# Mutating a nanobody against a bacterial DUF3135 protein

The target, a bacterial DUF3135 domain-containing protein: MQPHTKRQFSPDELSERARRHAMKSRENLQVASRLLELFPQILRSLKKSVSGKGARADREALIHPEYQSKVDQYIQVLGEGLEARIQFETHRMMLQAMQSQNAFHRVLQQKRFSNNPLK

The starting nanobody: QVQLVESGGGLVQTGDSLRLSCAASGRTFSVFNMGWFRQAPGKERELVAAISEKGDKTYYADFAKGRFTISRDNAKNMLYLRMSSLKPEDTAVYYCAASLGFRITPKEEEYDYWGQGTQVTVSS

In silico complex, binder last:
């Protein structure tokens, strides 16, 4: 049997990588949630600063550069959090696969040892 | 969670300069407005200076204008306060704080995350 990859992470390395991705995901999603909560307040503030009322004021606030900047921040933070979640799940699955492979090898070694009656 | 750790405090003499640093752990530093607050013994905590997330807007308390400079380095996740012409009345614990608010603000309650503080003592 031949190793399939030139680069292998140890279980400790996979676990640490998974932990870092989980922390990033949690932080980013928490910040994204807080940013989302601010949008009604931002829109109300911007509507007071634009001319006009009703639907025109609504449109002026939505296209305002300061509002769009906050939308861009939200999208970036959320996207990075979701990507970190995917990376966490990937590293967790890699760790589970490695642990299953190691357990399988231990079973095979014990079975070979048990079939040697002189020991 | 975003964690903030201040450093650079200490004992200095009247007229000295001192630079405070705030290291942010975490990955979202560049979305926060940042502020330096201070609290002298027996007094309410008060804003010293604030800076927007991009660093393009600043606010200074009256006692800080002309003597203190707030700055940030988003690549290094660092916030700074350069203090010059220090006076005994500047003696306080200085805190780094972060806000997700729409604009920079002097209101303490608008800051979501706080450091533990660093002591600055200015002797006569």
């Amino acid at each position: 049997m031949q190793p399939h990859t030139k680069r292998q992470f140890s279980p400790d390395e996979l676990s640490e990588r998974a932990r870092r991705h989980a922390m990033k995901s949690r932080e980013n999603l928490q910040v994204a949630s807080r940013l989302l909560e601010l949008f009604p307040q931002i829109l109300r503030s911007l509507k007071k600063s634009v001319s006009g009322k009703g639907a025109r004021a609504d449109r002026e606030a939505l296209i305002h550069p300061e509002y769009q900047s906050k939308v861009d921040q939200y999208i970036q933070v959320l996207g990075e959090g979701l990507e970190a979640r995917i990376q966490f799940e990937t590293h967790r699955m890699m760790l589970q696969a490695m642990q299953s492979q190691n357990a399988f090898h231990r079973v095979l070694q014990q079975k070979r040892f048990s079939n040697n009656p002189l020991k | 969670q975003v964690q903030l750790v201040e450093s650079g405090g200490g004992l200095v003499q009247t007229g000295d300069s001192l630079r405070l640093s705030c290291a942010a752990s975490g990955r979202t530093f560049s979305v926060f407005n940042m502020g330096w607050f201070r609290q002298a013994p027996g007094k309410e905590r008060e804003l010293v200076a604030a800076i927007s997330e991009k660093g393009d807007k600043t606010y200074y308390a009256d006692f800080a204008k002309g003597r203190f400079t707030i700055s940030r380095d988003n690549a290094k996740n660092m916030l700074y306060l350069r203090m010059s012409s220090l006076k005994p009345e500047d003696t306080a614990v200085y805190y780094c704080a972060a806000s997700l608010g729409f604009r920079i603000t002097p209101k303490e309650e608008e800051y979501d995350y706080w450091g533990q503080g660093t002591q600055v003592t200015v002797s006569s």

The site is helical, with hydrophobic target residues such as Val31, Leu35 and Ile42 among charged ones such as Glu27, Arg34, Glu66 and Lys70. Every structure and binding effect here is predicted by computation, not measured.

Each step mutates the nanobody and is compared with the parent sequence, the best design so far. Both chains are numbered sequentially, without an antibody numbering scheme.

## 1. What happens with leucine in place of Thr28 and aspartate in place of Leu100?

Thr28, in CDR1, hydrogen-bonds to the target's Glu27. Leu100, in CDR3, rests against target Val31, Arg34 and Leu35. The result is a large predicted loss, with no reliable binding arrangement. Removing a hydroxyl or putting charge on a hydrophobic patch could each be responsible.

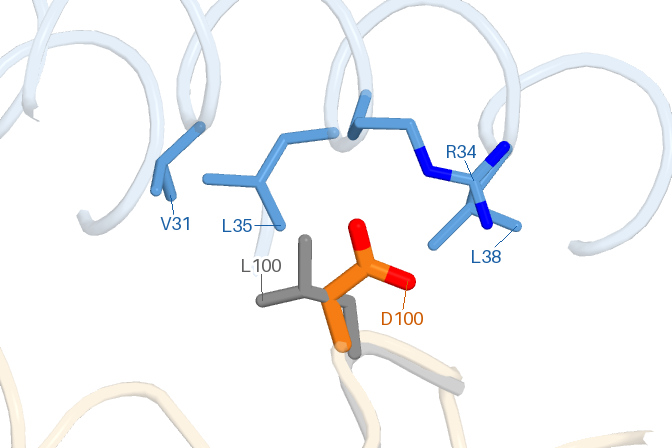
Aspartate in place of Leu100, overlaid on the parent's pose near target Val31, Arg34 and Leu35, with the old side chain gray, the new one orange and target residues blue. The close-ups each come from a single predicted structure, whose polar contacts are dashed; some don't hold up in repeat predictions, and the text doesn't count them.

## 2. How does methionine fare in place of both Leu100 and Phe102?

Leu100 covers target Val31, Arg34 and Leu35, while Phe102 meets target Ile42, Leu46, Glu66 and Lys70. A predicted loss follows. Met100 gives up Leu35 and Met102 gives up Lys70, although the backbone of Met100 now bonds to that lysine. Flexible methionine may fill these spaces less snugly.

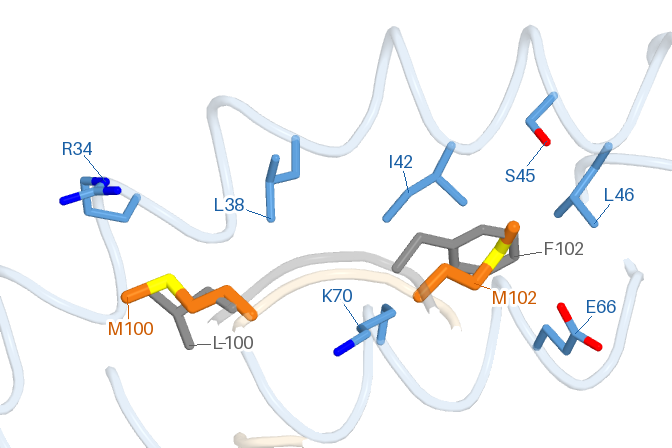
Methionine in place of Leu100 and Phe102, with target Arg34, Ile42, Leu46 and Lys70.

## 3. What does arginine do in place of Leu100?

The leucine lies on the target's Val31, Arg34 and Leu35. Alone, this mutation brings a large predicted loss and leaves the nanobody's placement uncertain. Arginine probably suits neither the hydrophobic patch nor the positive Arg34.

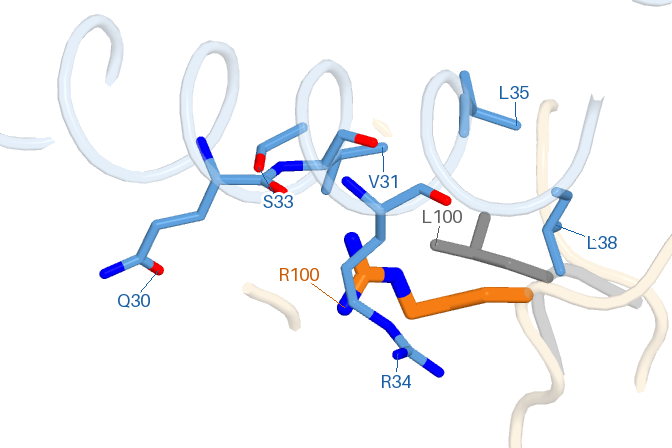
Arginine in place of Leu100, overlaid on the parent's pose beside target Val31, Arg34 and Leu35.

## 4. What about lysine in place of Arg27 and glutamine in place of Leu100?

Arg27 touches target Lys24 and bonds through its backbone to target Glu27, while Leu100 occupies the same hydrophobic patch. The predicted loss is large, and no dependable complex emerges. Lysine preserves the charge, so polar glutamine is the likelier cause, though it is not tested alone.

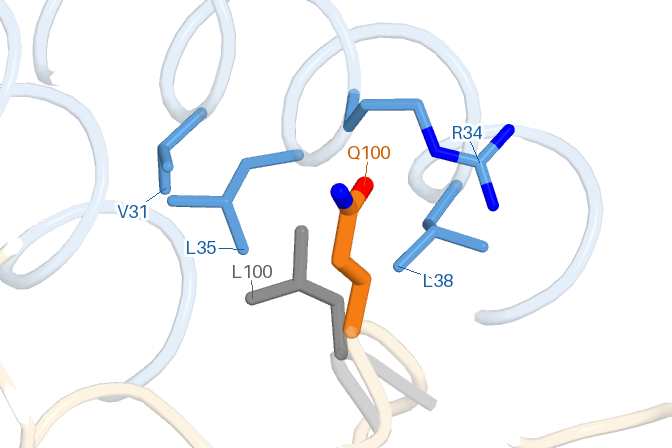
Glutamine in place of Leu100, overlaid on the parent's pose near target Val31, Arg34 and Leu35.

## 5. What comes of aspartate in place of Glu53?

Glu53, in CDR2, hydrogen-bonds to the target's Gln73. Shortening it gives a predicted gain, and this variant becomes the parent sequence. Asp53 keeps that bond and adds a salt bridge to target Lys70, which Phe102 stops touching. The shorter acid may position its charge better.

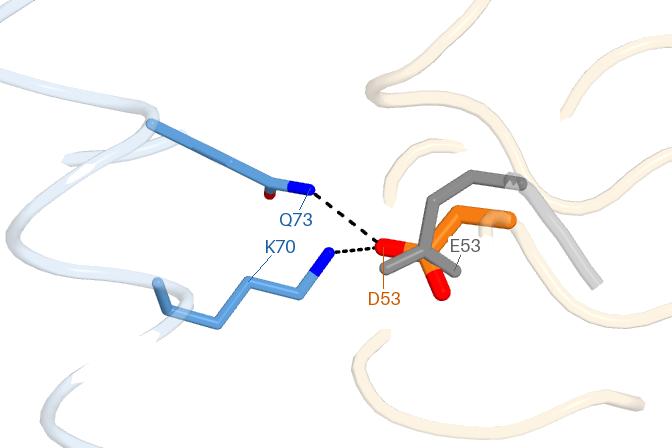
Aspartate in place of Glu53, with target Lys70 and Gln73.

## 6. What follows from tyrosine in place of Arg27 and tryptophan in place of Thr28?

Arg27 now sits near the like charge of target Lys24, and Thr28 bonds to target Glu27 and touches target Val31. Together the mutations yield a predicted loss. Tyr27 lies against Lys24, but Trp28 retains only Val31. The missing hydrogen bond may outweigh any relief from repulsion.

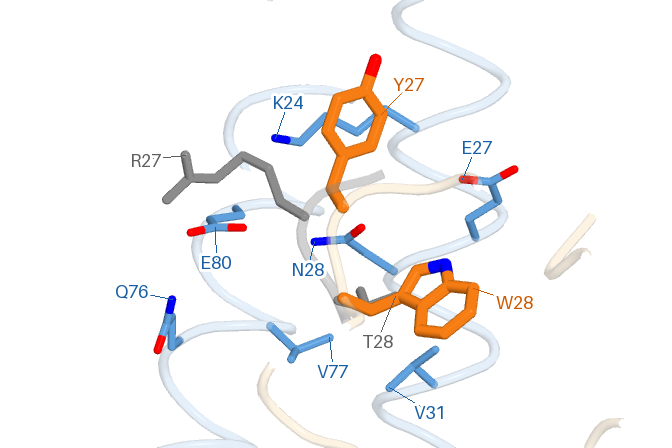
Tyrosine in place of Arg27 and tryptophan in place of Thr28, with target Lys24, Glu27 and Val31.

## 7. How do asparagine in place of Phe32 and methionine in place of Arg103 fare?

Phe32 only grazes target Val31, whereas Arg103 forms a salt bridge with target Glu66. This is a large predicted loss, without a trustworthy pose. Losing the bridge is a plausible cause, but Phe32 might also support its own loop.

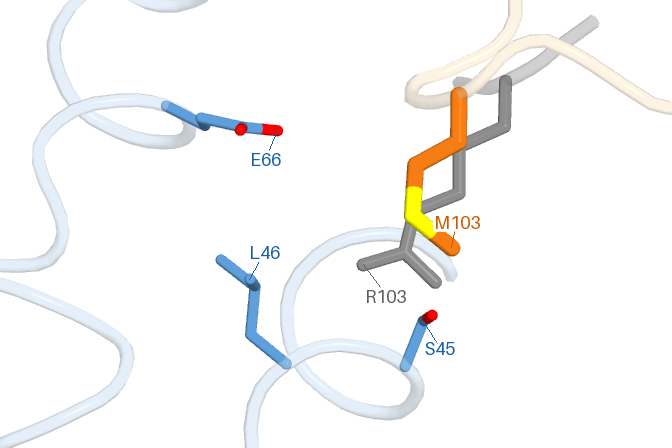
Methionine in place of Arg103, with target Ser45, Leu46 and Glu66.

## 8. What happens with glutamate in place of Phe102?

The ring contacts the target's Ile42, Leu46 and Glu66. The mutation produces a predicted loss. The nanobody adopts a different pose, with Glu102 against target Ala55, perhaps because Glu66 repels a second acid.

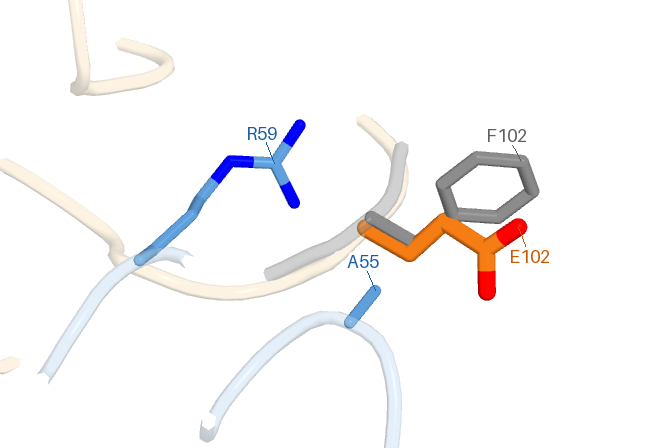
Glutamate in place of Phe102, with the earlier binder overlaid on the new pose near target Ala55 and Arg59.

## 9. What about tyrosine in place of Arg27 and serine in place of Gly101?

Arg27 remains close to the positive target Lys24, and Gly101 brushes target Leu38. The pair earns a predicted gain and is carried forward. Tyr27 spreads over target Met23, Lys24 and Glu27, with a backbone bond to the last, while Ser101 hardly reaches target Lys70. Exchanging repulsion for packing may help, this time with Thr28 intact, but neither mutation is isolated.

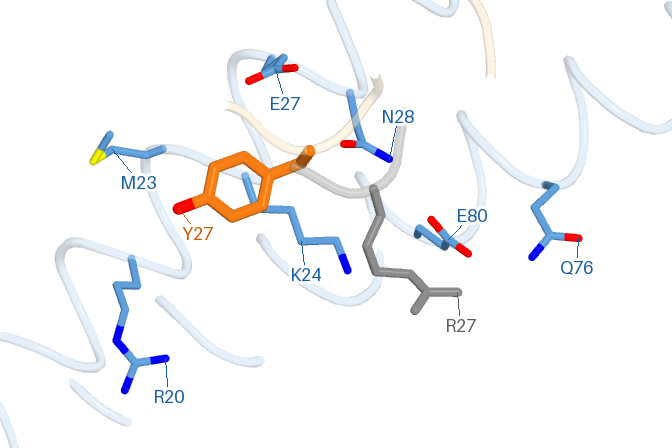
Tyrosine in place of Arg27, with target Met23, Lys24 and Glu27.

## 10. What comes of aspartate in place of Thr28 and glutamine in place of Phe102?

Thr28 bonds to target Glu27, and Phe102 lies against target Ile42, Leu46, Glu66 and Lys70. A large predicted loss results, with no convincing placement. Aspartate may repel Glu27, and glutamine offers neither the ring's packing nor a charge to attract Glu66.

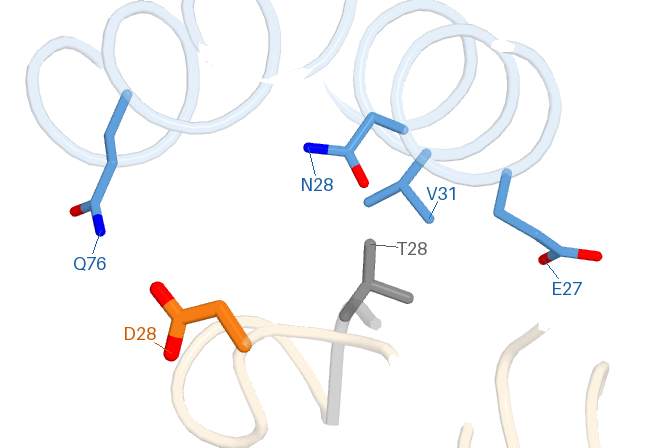
Aspartate in place of Thr28, with target Glu27, Asn28 and Val31.

## 11. How do tyrosine in place of Leu100 and glycine in place of Phe102 fare?

Leu100 touches target Arg34 and Leu35, and Phe102 still reaches target Ile42, Leu46, Glu66 and Lys70. The predicted loss is large and the pose unresolved. Tyrosine may crowd one spot while glycine empties the other.

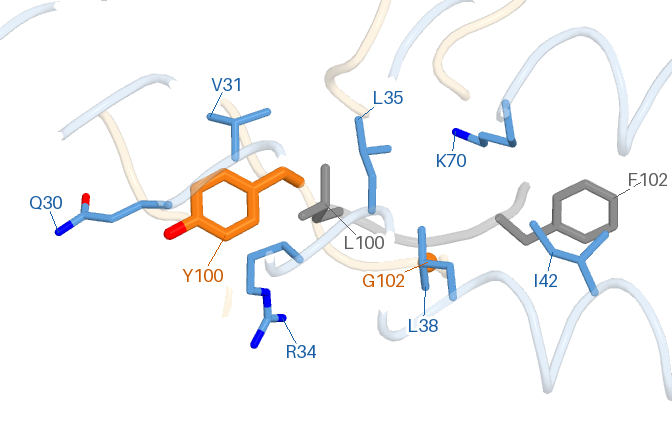
Tyrosine in place of Leu100 and glycine in place of Phe102, with target Arg34, Leu35 and Ile42.

## 12. What follows from arginine in place of Phe102 and aspartate in place of Tyr113?

Phe102 has those same four neighbours, and Tyr113 hydrogen-bonds to target Arg34. A predicted gain makes this the new parent sequence. Arg102 still touches target Ile42, bonds to target Ser45 and forms a salt bridge with Glu66, while Asp113 forms one with Arg34. Either charge pair could explain the gain. CDR1 also shifts, with Thr28 now bonding to target Asn28 and Tyr27 losing most of its contact.

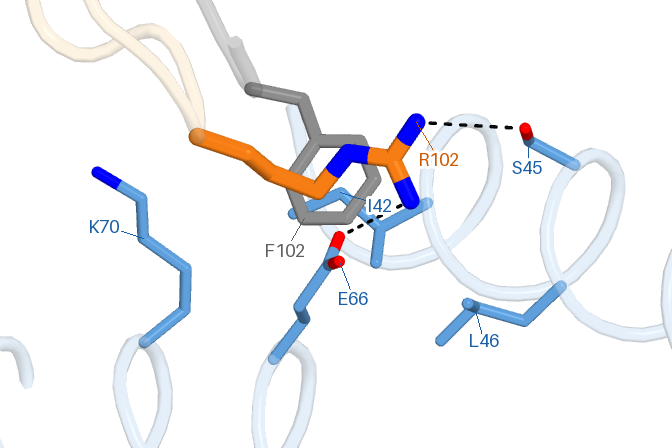
Arginine in place of Phe102, with target Ile42, Ser45 and Glu66.

## 13. What does threonine do in place of Tyr27?

The tyrosine now only skims the target's Lys24, Glu27 and Asn28. Replacing it causes a large predicted loss. Thr27 touches Lys24 and bonds to Asn28, while Thr28 trades its bonds to Asn28 for one to Glu27. These contacts do not explain so large an effect, though the ring may help position the loop.

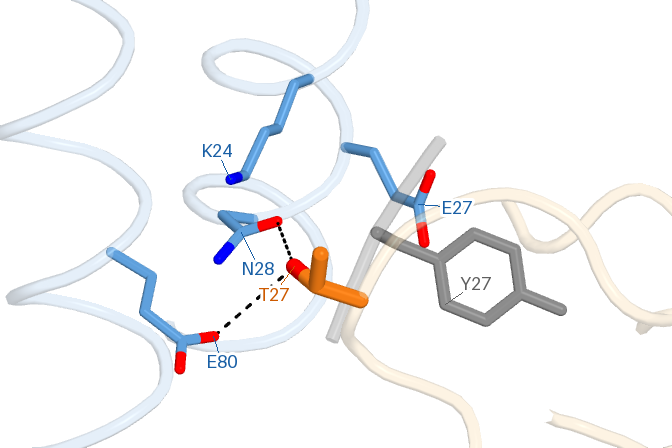
Threonine in place of Tyr27, with target Lys24, Glu27 and Asn28.

## 14. What about lysine in place of Thr28 and serine in place of Phe32?

Thr28 bonds to target Asn28 and Glu80 and nestles against target Gln76 and Val77. Phe32 touches target Val31. The outcome is a large predicted loss, with no reliable complex. Lysine may be too long despite the nearby acid, and serine removes a hydrophobic contact.

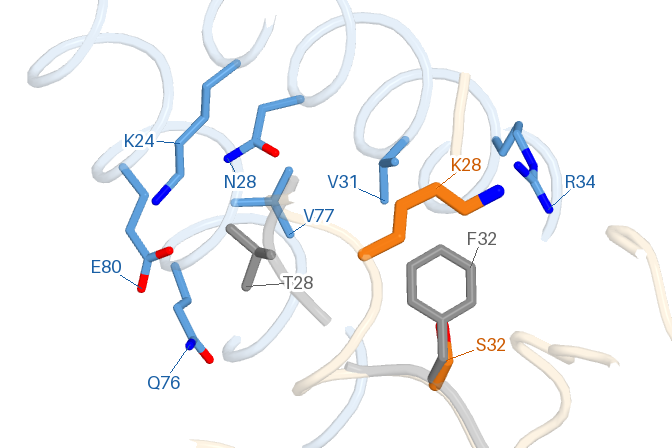
Lysine in place of Thr28 and serine in place of Phe32, overlaid on the parent's pose near target Asn28, Val31 and Glu80.

## 15. What happens with leucine in place of the nanobody's Val31?

This valine fits against the target's Gln73 and Val77. One extra carbon brings a large predicted loss and an uncertain pose. The space may be too tight for leucine, or the loop may depend on valine's branching.

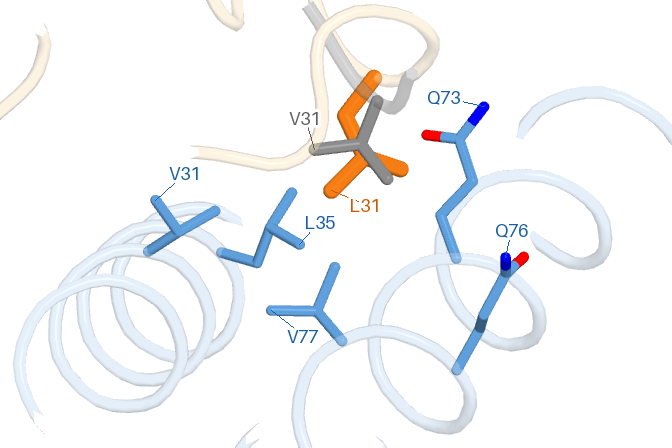
Leucine in place of nanobody Val31, with target Gln73, Gln76 and Val77.

## 16. How does leucine fare in place of Thr28?

The threonine holds target Asn28 and Glu80 through hydrogen bonds. Changing it alone is enough for a large predicted loss, with no credible placement. Leucine is bulkier and lacks a hydroxyl, and every replacement tried here is consistent with a need for a small, neutral hydrogen-bonding side chain.

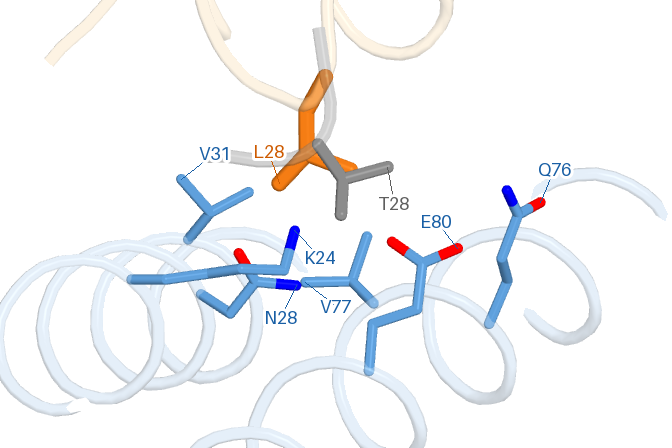
Leucine in place of Thr28, with target Asn28, Gln76, Val77 and Glu80.

## 17. What comes of glutamate in place of Asp53 and glycine in place of Ser101?

Asp53 bonds to target Gln73, and the backbone of Ser101 bonds to target Lys70. Predicted binding is essentially unchanged, so the parent sequence stays. Both bonds survive the return to the starting residues. Asp53 no longer has its salt bridge in this parent, which may be why its earlier advantage is not apparent.

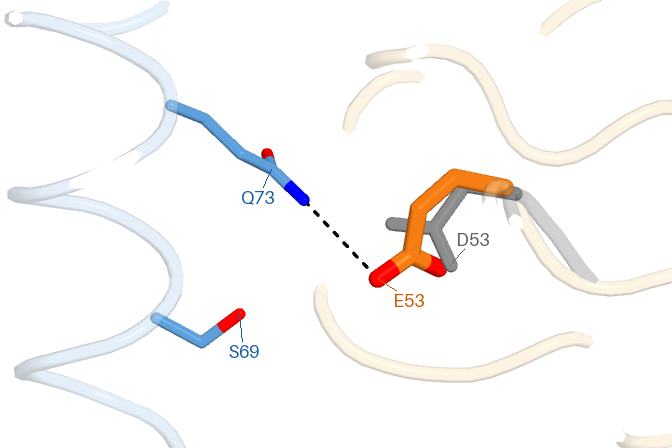
Glutamate in place of Asp53, with target Ser69 and Gln73.

## What does this target want from a binder?

The best design comes from step 12 and shows a large predicted gain over the start, with a confidently modelled interface. It carries the new residues Tyr27, Asp53, Ser101, Arg102 and Asp113.

Its sequence: QVQLVESGGGLVQTGDSLRLSCAASGYTFSVFNMGWFRQAPGKERELVAAISDKGDKTYYADFAKGRFTISRDNAKNMLYLRMSSLKPEDTAVYYCAASLSRRITPKEEEYDDWGQGTQVTVSS

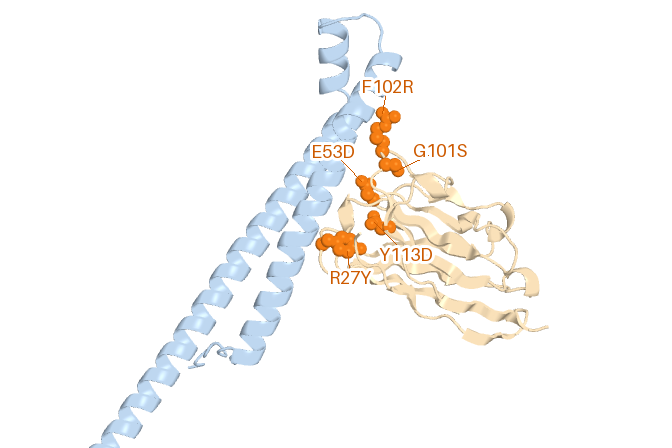
The whole final complex, with the target pale blue, the nanobody pale orange and side chains that differ from the start as orange spheres.

In CDR3, the predictions favor leucine at 100 on the target's Val31 and Leu35, flanked by complementary charges: Arg102 and Arg103 toward target Glu66, and Asp113 toward target Arg34. In CDR1, they favor tyrosine at 27, threonine at 28 for bonding to target Asn28 and Glu80, and compact valine at 31 against target Val77. Phe32 is worth keeping, though it is never changed alone. Either acid at 53 reaches target Gln73, and serine or glycine appears acceptable at 101.

The predictions argue against charged or polar side chains at 100, an acid at 102, a small replacement for Tyr27, and extra bulk at 28 or 31.